Q: The target is a gamma-butyrobetaine hydroxylase-like N-terminal domain-containing protein from Planctomycetota, and the binder is a nanobody. Residues are numbered sequentially along each chain.
Target: MPTADPTDIFEASPSELGITWKDGHRSVYSLHHLRISCPCATCNDLRGKYGPLVINRDTIRLKGVEPTGRYALQLLWNDGHQTGIYAWEFLREICSCPECAKKGAAKS
Starting nanobody: EVQLVESGGGLVQAGGSLRLSCAASGSISSIYFMGWYRQAPGKQRVVVASIWGDRLIIYSNSVKGRFTISRDNAKNTVYLQMNSLKPEDTAVYYCWLWQIGEPRYWGQGTQVTVSS

The two are predicted to dock like this:
């Protein structure tokens, strides 16, 4: 099982957030990917009613990052959205690197 | 087991500048993040600026362009340079430090008062 114990959070590029994990894995997330994946109840309801979220890839940026206890980050977005609590396990689960994408595809 | 000591607050006239410092001591890992919040009288504590590694710096819209956050890793110290100060900037300024896997540590606060 992939570990969900982070060891660092960093800016991989102006539009990408990076996380290193205790097992040595390195995840890089586009900010767009993080925003459309927001796990909050409001975003889940919108996806259920209207399908995939429509977010401008070129302009979406972080307004803030807040630790939530030991288990999660709250991401605050420049579009005003701030209700997303991204647990470490969830962040590991949505890693889109080639290695993680292969494992997700194989389980389908 | 991290202690944070803020300094540099005080009384200043509108248009002036102050530089806040926050020195961290205790059990500090090689990877940690720091920032500033402020609380005006009767208001909620709100974000001012944070520094997440050397390249991710986030400012609230109300201070962007006037305030600059920086960090001296050798001294485990974060700074907040506050220029073009306004009476609306009057608040207690709190620094914080976060190490992954731990609750966030908070300083005791330093008062900044901007008179017109």
């Amino acid at each position: 099982m992939p570990t969900a114990d982070p060891t660092d959070i960093f800016e991989a590029s102006p539009s990408e957030l990076g996380i290193t994990w205790k097992d040595g894995h390195r995840s890089v997330y586009s900010l767009h990917h993080l925003r459309i994946s927001c796990p909050c109840a409001t975003c889940n309801d919108l996806r259920g009613k209207y399908g995939p979220l429509v977010i401008n890839r070129d302009t979406i940026r972080l307004k803030g990052v807040e630790p939530t206890g030991r288990y999660a980050l709250q991401l605050l977005w420049n579009d005003g959205h701030q209700t997303g609590i991204y647990a470490w396990e969830f962040l590991r689960e949505i890693c889109s690197c080639p290695e993680c994408a292969k494992k997700g595809a194989a389980k389908s | 087991e991290v202690q944070l000591v803020e300094s540099g607050g005080g009384l200043v006239q509108a248009g002036g500048s102050l530089r806040l410092s926050c020195a961290a001591s205790g059990s500090i890992s090689s990877i940690y993040f720091m920032g500033w919040y402020r609380q005006a009288p009767g208001k909620q504590r709100v974000v001012v600026a944070s520094i997440w590694g050397d390249r991710l710096i986030i400012y609230s819209n109300s201070v962007k362009g006037r305030f600059t956050i920086s960090r001296d890793n050798a001294k485990n110290t974060v700074y907040l340079q506050m220029n073009s100060l306004k009476p609306e900037d009057t608040a207690v300024y709190y620094c914080w430090l976060w190490q992954i896997g731990e609750p966030r540590y908070w300083g005791q606060g330093t008062q900044v008062t901007v008179s017109s």
How does the starting design sit?

A: All three CDR loops touch the target. In CDR1, I31 rests on the target's D8 and F33 on its I9. In CDR2, W52 covers V65 and P67, R55 hydrogen-bonds to the backbone of E11, L56 lies against E11, and I58 lines K63, G64 and V65. In CDR3, W98 reaches I9, P67, L73 and W88, I100 meets P6, T7 and I9, and R104 forms a salt bridge with E66. Framework residue Y37 also hydrogen-bonds to E66. The site is therefore largely greasy, with acidic spots at D8, E11 and E66. These structures are model-generated, and the binding effects are predicted from them, not measured.

Q: What does the mutation G to D at position 101, in CDR3, do to the starting design?

A: It is predicted to destabilize the complex, so the starting design stays the best so far. G101 only grazes the target's R70. With D101 the model settles on no reliable placement, so the contacts cannot explain the loss. An acid near R70 might look attractive on charge alone, but that is not enough here.

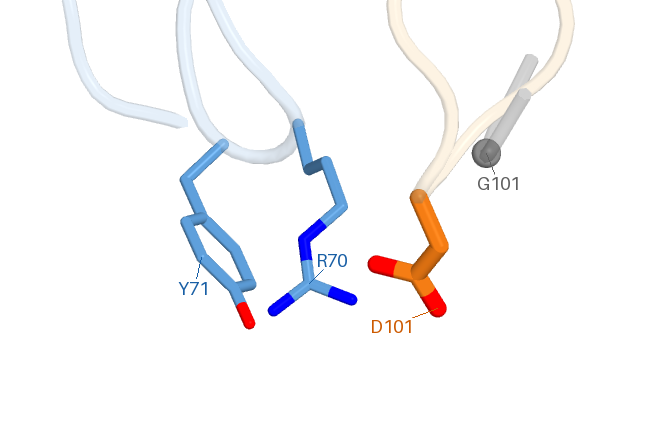
G to D at position 101, with the old side chain in gray, the new one in orange and the target's R70 and Y71 in blue. In every panel, a dashed line is a polar contact in that particular model; some don't hold up in repeat predictions, and the text doesn't count them.

Q: Now take a double mutant: I to F at position 31 in CDR1, with D to S at position 54 in CDR2.

A: This pair is predicted to be very helpful, and both mutations are carried forward. I31 touches only the target's D8, whereas F31 reaches P6, T7, D8, I9 and W88. D54 has no steady contact; S54 hydrogen-bonds to D8 through both its side chain and its backbone, and pairs backbone to backbone with I9. A likely reason is that a large aromatic ring suits the greasy patch, while a small neutral serine avoids placing one acid near another. The two effects are not separated.

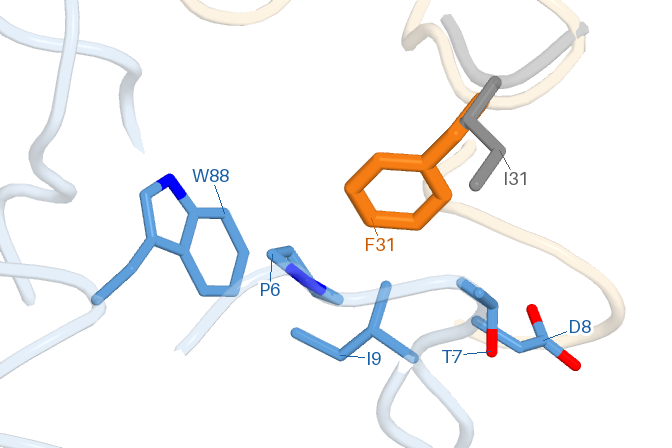
I to F at position 31, with the old binder laid onto the new pose, beside the target's P6, T7, D8, I9 and W88.

Q: On that new best design, what about L to V at position 56 in CDR2 and I to F at position 100 in CDR3?

A: Together they are predicted to be harmful, and neither is kept. L56 packs against the target's I9, F10 and L17, but the shorter V56 holds no steady contact. F100 keeps I100's neighbors P6, Y71 and W88 and adds A4 and D5. Meanwhile W52 leaves E66, P67 and L73 and moves onto I9. The lost greasy contact at position 56 may outweigh the gain at 100, though the double mutant cannot prove it.

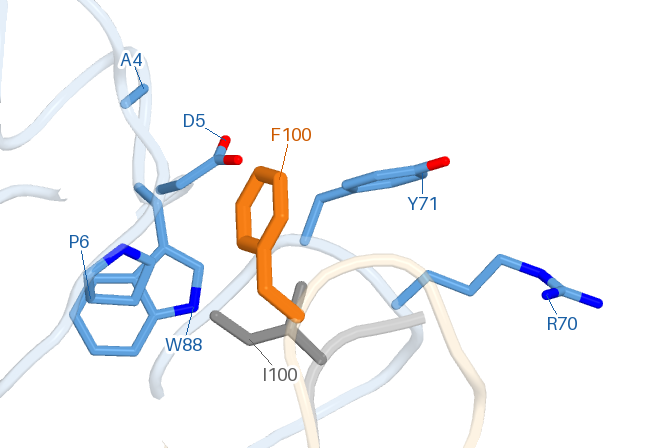
I to F at position 100, near the target's A4, D5, P6, R70, Y71 and W88.

Q: Consider two neighbors in CDR2: G to S at position 53 and R to L at position 55.

A: The complex is predicted to be destabilized, so the best design so far is unchanged. G53 merely brushes D8 and I9, while S53 hydrogen-bonds to the backbone of I9. L55 packs on F10 and keeps the backbone pairing with E11 that R55 has. However, S54 loses its hydrogen bonds to D8 and I9. Removing a positive charge from a stretch containing the target's D8 and E11 is a plausible cost, but the blame cannot be assigned from this pair.

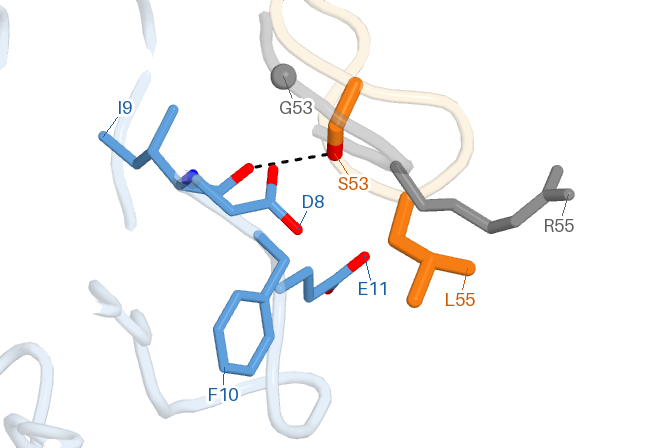
R to L at position 55 and G to S at position 53, near the target's D8, I9, F10 and E11.

Q: What if position 56 goes from L to F, while position 101 goes from G to D?

A: Predicted harmful, and again nothing is carried forward. Yet the contacts look richer: F56 retains I9, F10 and L17 and adds V65, while D101 keeps G101's backbone hydrogen bonds with R70 and gains both packing and a hydrogen bond with Y71. The contacts do not explain this result. It is a reminder that more contacts need not mean stronger predicted binding.

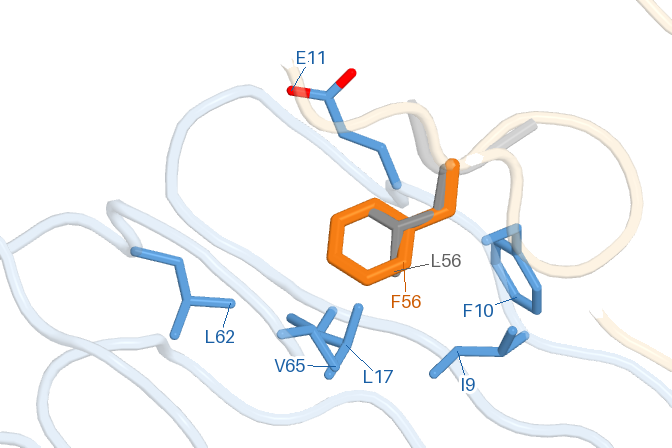
L to F at position 56, near the target's I9, F10, E11, L17, L62 and V65.

Q: And a mutant with S to E at position 54 and G to S at position 101?

A: This one is predicted to destabilize the complex severely; the best design so far stands. S54 bonds to D8 and I9, and G101 bonds through its backbone to R70, but the mutant gives no dependable pose in which to find replacements. One likely problem is that E54 brings negative charge close to the acidic D8. The share owed to S101 remains unknown.

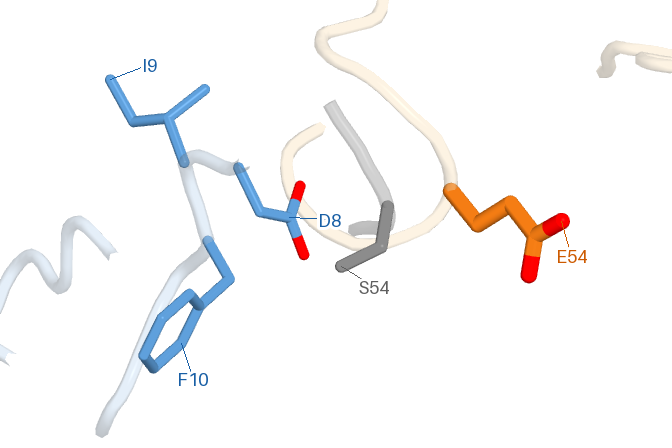
S to E at position 54, with the variant laid onto the earlier design's pose, near the target's D8, I9 and F10.

Q: Two more CDR2 mutations: W to F at position 52 and I to F at position 58.

A: The pair is predicted to stabilize the complex, by a clear but not dramatic margin, and both mutations join the best design. F52 gives up W52's contacts with E66 and L73 but keeps V65 and P67. I58 only skims K63, G64 and V65, while F58 packs firmly on all three and adds L62. The broader aromatic surface at 58 probably helps, even though S54 loses its backbone pairing with I9. How much F52 contributes is not isolated.

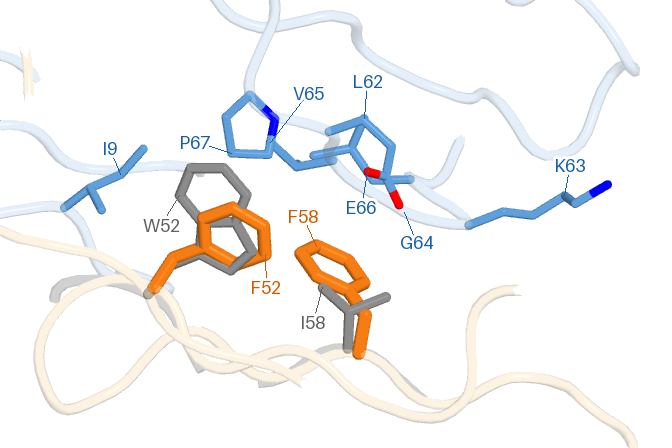
W to F at position 52 and I to F at position 58, near the target's I9, L62, K63, G64, V65, E66 and P67.

Q: On this updated design, how does F to Y at position 33 in CDR1 fare alongside E to G at position 102 in CDR3?

A: Badly: the double mutant is predicted to be strongly harmful, and it is dropped. F33 packs on I9 and W88. Y33 instead hydrogen-bonds to D8 and to the backbone of I9, but the whole pose shifts, and F31 loses P6, I9 and W88. Position 102 grazes G69 and R70 before and after. The polar hydroxyl of Y33 may fit poorly in a greasy setting, although the pair leaves that open.

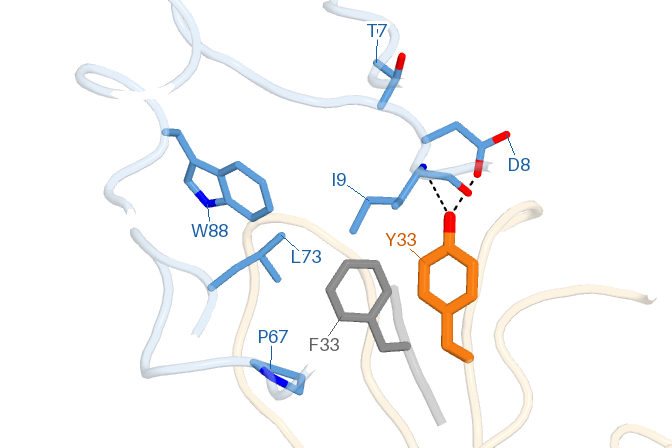
F to Y at position 33, near the target's T7, D8, I9, P67, L73 and W88.

Q: What about the same F to Y at position 33, this time with I to T at position 57 in CDR2?

A: A large destabilization is predicted, so the best design so far does not change. Y33 keeps I9 but loses W88. Neither I57 nor T57 has a steady target contact, so the contacts say nothing about that mutation's part. The weaker aromatic packing at 33 is one plausible contributor.

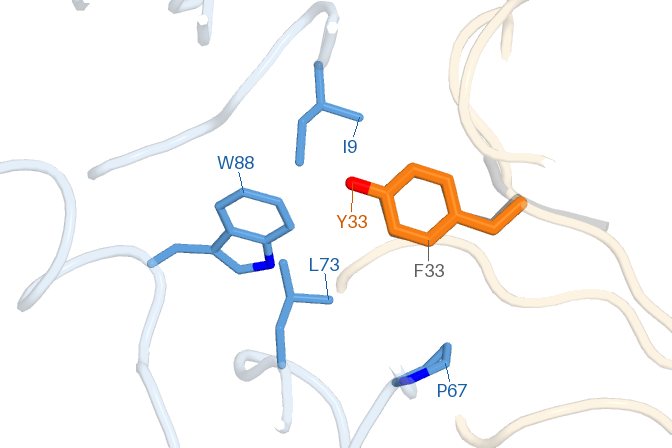
F to Y at position 33, near the target's I9, P67, L73 and W88.

Q: Suppose two aromatics become leucine: F to L at position 33 and W to L at position 98.

A: That mutant is predicted to be far less stable, and both aromatics stay. L33 only grazes I9, P67 and L73. W98 packs on P67, R70 and W88 and hydrogen-bonds to the backbone of G69; L98 keeps only P67. Leucine is greasy but has no aromatic ring, and its side chain cannot hydrogen-bond, which likely explains much of the loss. The pair does not show which position matters more.

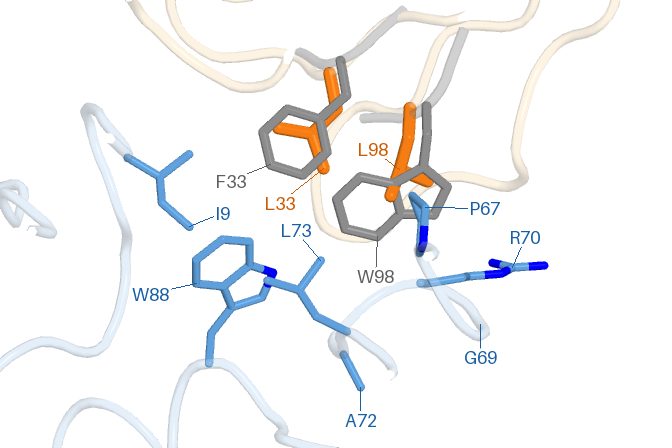
W to L at position 98 and F to L at position 33, near the target's I9, P67, G69, R70, A72, L73 and W88.

Q: Try F to Y at position 33 alone.

A: Alone, it is still predicted to be harmful, though less so than in the two pairs containing it. F33 remains in the best design. Y33 keeps both I9 and W88, and W98 even gains L73, while L56 loses F10. With the main packing preserved, the added polar hydroxyl is the likeliest drawback.

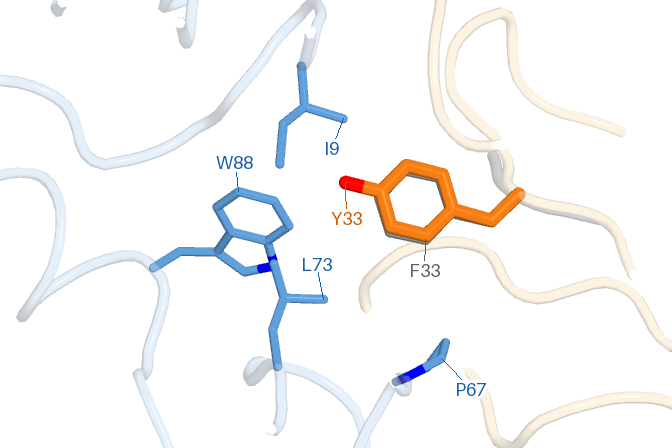
F to Y at position 33 as a single mutation, near the target's I9, P67, L73 and W88.

Q: And E to G at position 102 alone?

A: It is predicted to be harmless, with essentially no change, so E102 is retained. Both residues merely graze G69 and R70, and the only listed loss is P103's packing on R70. The side chain of E102 seems to contribute little. Since this mutation is neutral alone, the heavy loss when it joins Y33 is not explained by simply adding the two single effects.

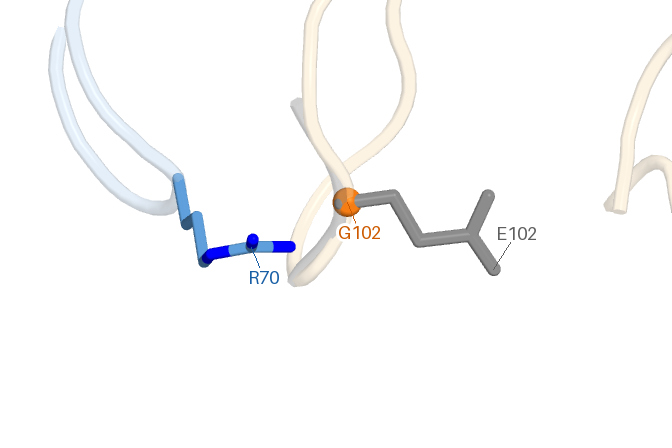
E to G at position 102, near the target's R70.

Q: What does G to S at position 53 do by itself?

A: It is predicted to be helpful, a clear gain, and S53 enters the best design. G53 only brushes D8 and I9, whereas the side chain of S53 hydrogen-bonds to the backbone of I9. R55 also gains a backbone pairing with E11. The small polar side chain probably helps by adding that bond. The earlier harmful pair with L55 now points toward the loss of R55, though the surrounding design was different then.

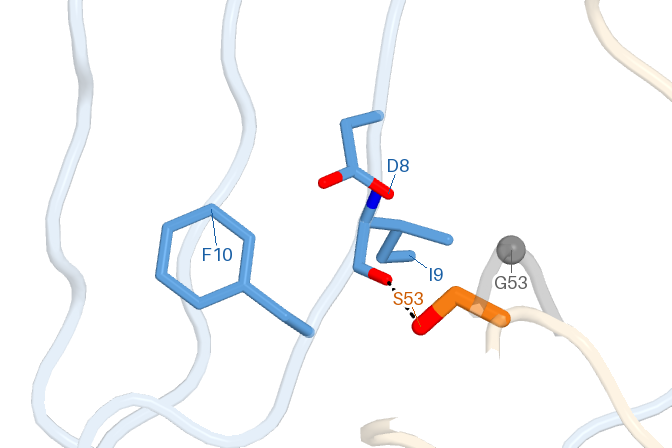
G to S at position 53, near the target's D8, I9 and F10.

Q: With S53 in place, consider F to N at position 31 and R to G at position 55.

A: The complex is predicted to be strongly destabilized, and neither mutation is kept. F31 spans P6, T7, D8, I9 and W88; R55 has a salt bridge with D8, packs on F10 and pairs with the backbone of E11. The mutant yields no trustworthy pose. Losing an aromatic ring and a positive charge together is a plausible cause, but their shares are unknown.

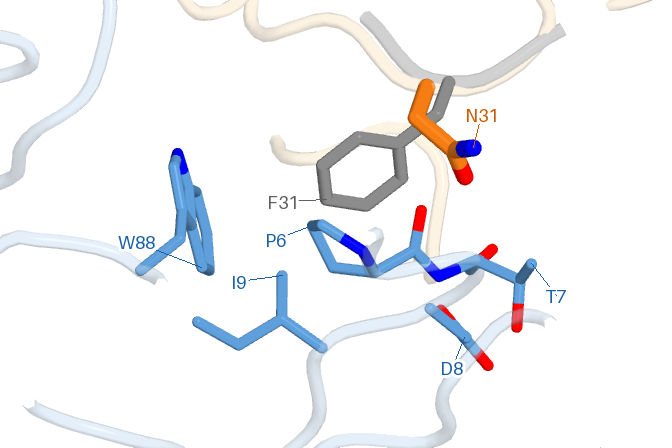
F to N at position 31, with the variant laid onto the earlier design's pose, near the target's P6, T7, D8, I9 and W88.

Q: How about F to L at position 33 with F to Y at position 52?

A: This mutant is predicted to be harmful, so the best design so far holds. L33 keeps P67 but loses I9 and W88. Y52 keeps V65 and P67, adds I9, and hydrogen-bonds to the backbone of V65 and E66. Those gains do not rescue the pair, perhaps because leucine replaces an aromatic ring at 33.

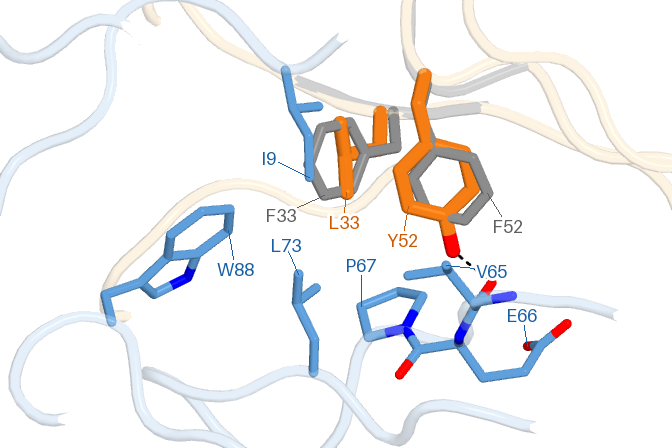
F to Y at position 52 and F to L at position 33, near the target's I9, V65, E66, P67, L73 and W88.

Q: And F to Y at position 52 with W to G at position 98?

A: A severe loss is predicted, and both original residues stay. W98 covers P67, R70 and W88 and bonds to the backbone of G69; glycine has no side chain to do any of this. No reliable pose emerges for the mutant. The missing tryptophan is the likelier culprit, but Y52 is not cleared.

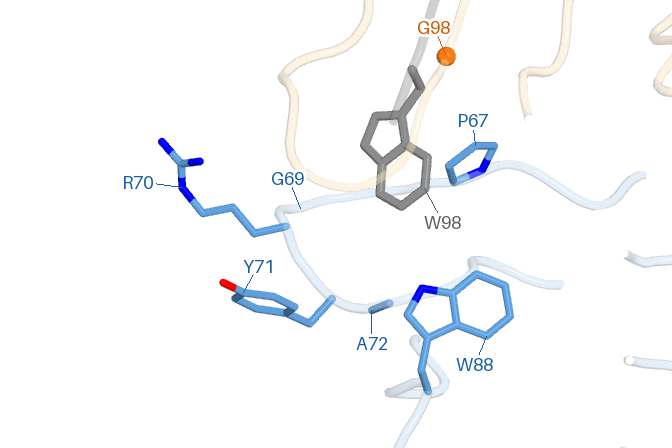
W to G at position 98, near the target's P67, G69, R70, Y71, A72 and W88.

Q: Which design is the overall best, then?

A: It is the one carrying F31, F52, S53, S54 and F58, predicted to bind far better than the start.
Final nanobody: EVQLVESGGGLVQAGGSLRLSCAASGSISSFYFMGWYRQAPGKQRVVVASIFSSRLIFYSNSVKGRFTISRDNAKNTVYLQMNSLKPEDTAVYYCWLWQIGEPRYWGQGTQVTVSS

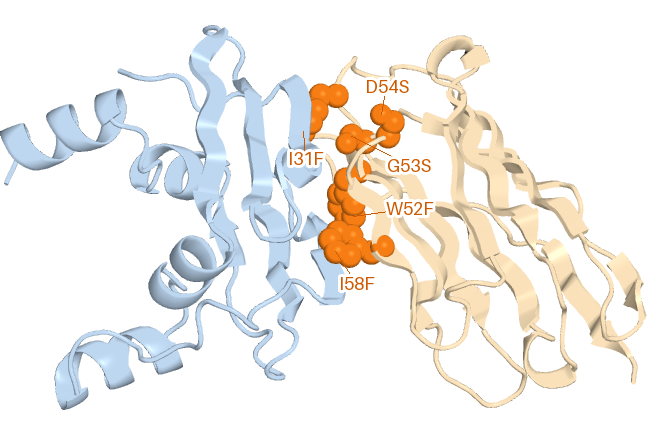
The whole final complex, with the target in pale blue, the binder in pale orange and the side chains that differ from the start as orange spheres.

Q: What does this target want from a binder?

A: The predictions favor aromatic side chains over the greasy surface: F31 and F33 around I9 and W88, F52 on V65 and P67, F58 along L62 to V65, and W98 by P67 and W88. Position 33 is the best tested: tyrosine is harmful even alone, and leucine appears only in harmful pairs. Leucine and glycine at 98 also fail only in pairs.

Along the edge formed by D8, I9 and E11, small polar residues suit positions 53 and 54. S53 is helpful alone; S54 arrives with F31, so its own share is uncertain. Keeping R55 is favored for its positive charge near D8 and E11, while E54 looks risky beside D8. L56 is worth keeping, since both the smaller valine and the larger phenylalanine occur in harmful pairs.

In CDR3, G101 is best left alone: aspartate is harmful by itself, and serine occurs in a strongly harmful pair. Position 102 tolerates glycine. R104 and Y37 both engage the acidic E66 and look worth preserving, but neither is tested. Above all, the predictions caution against judging a mutation by its contact list alone.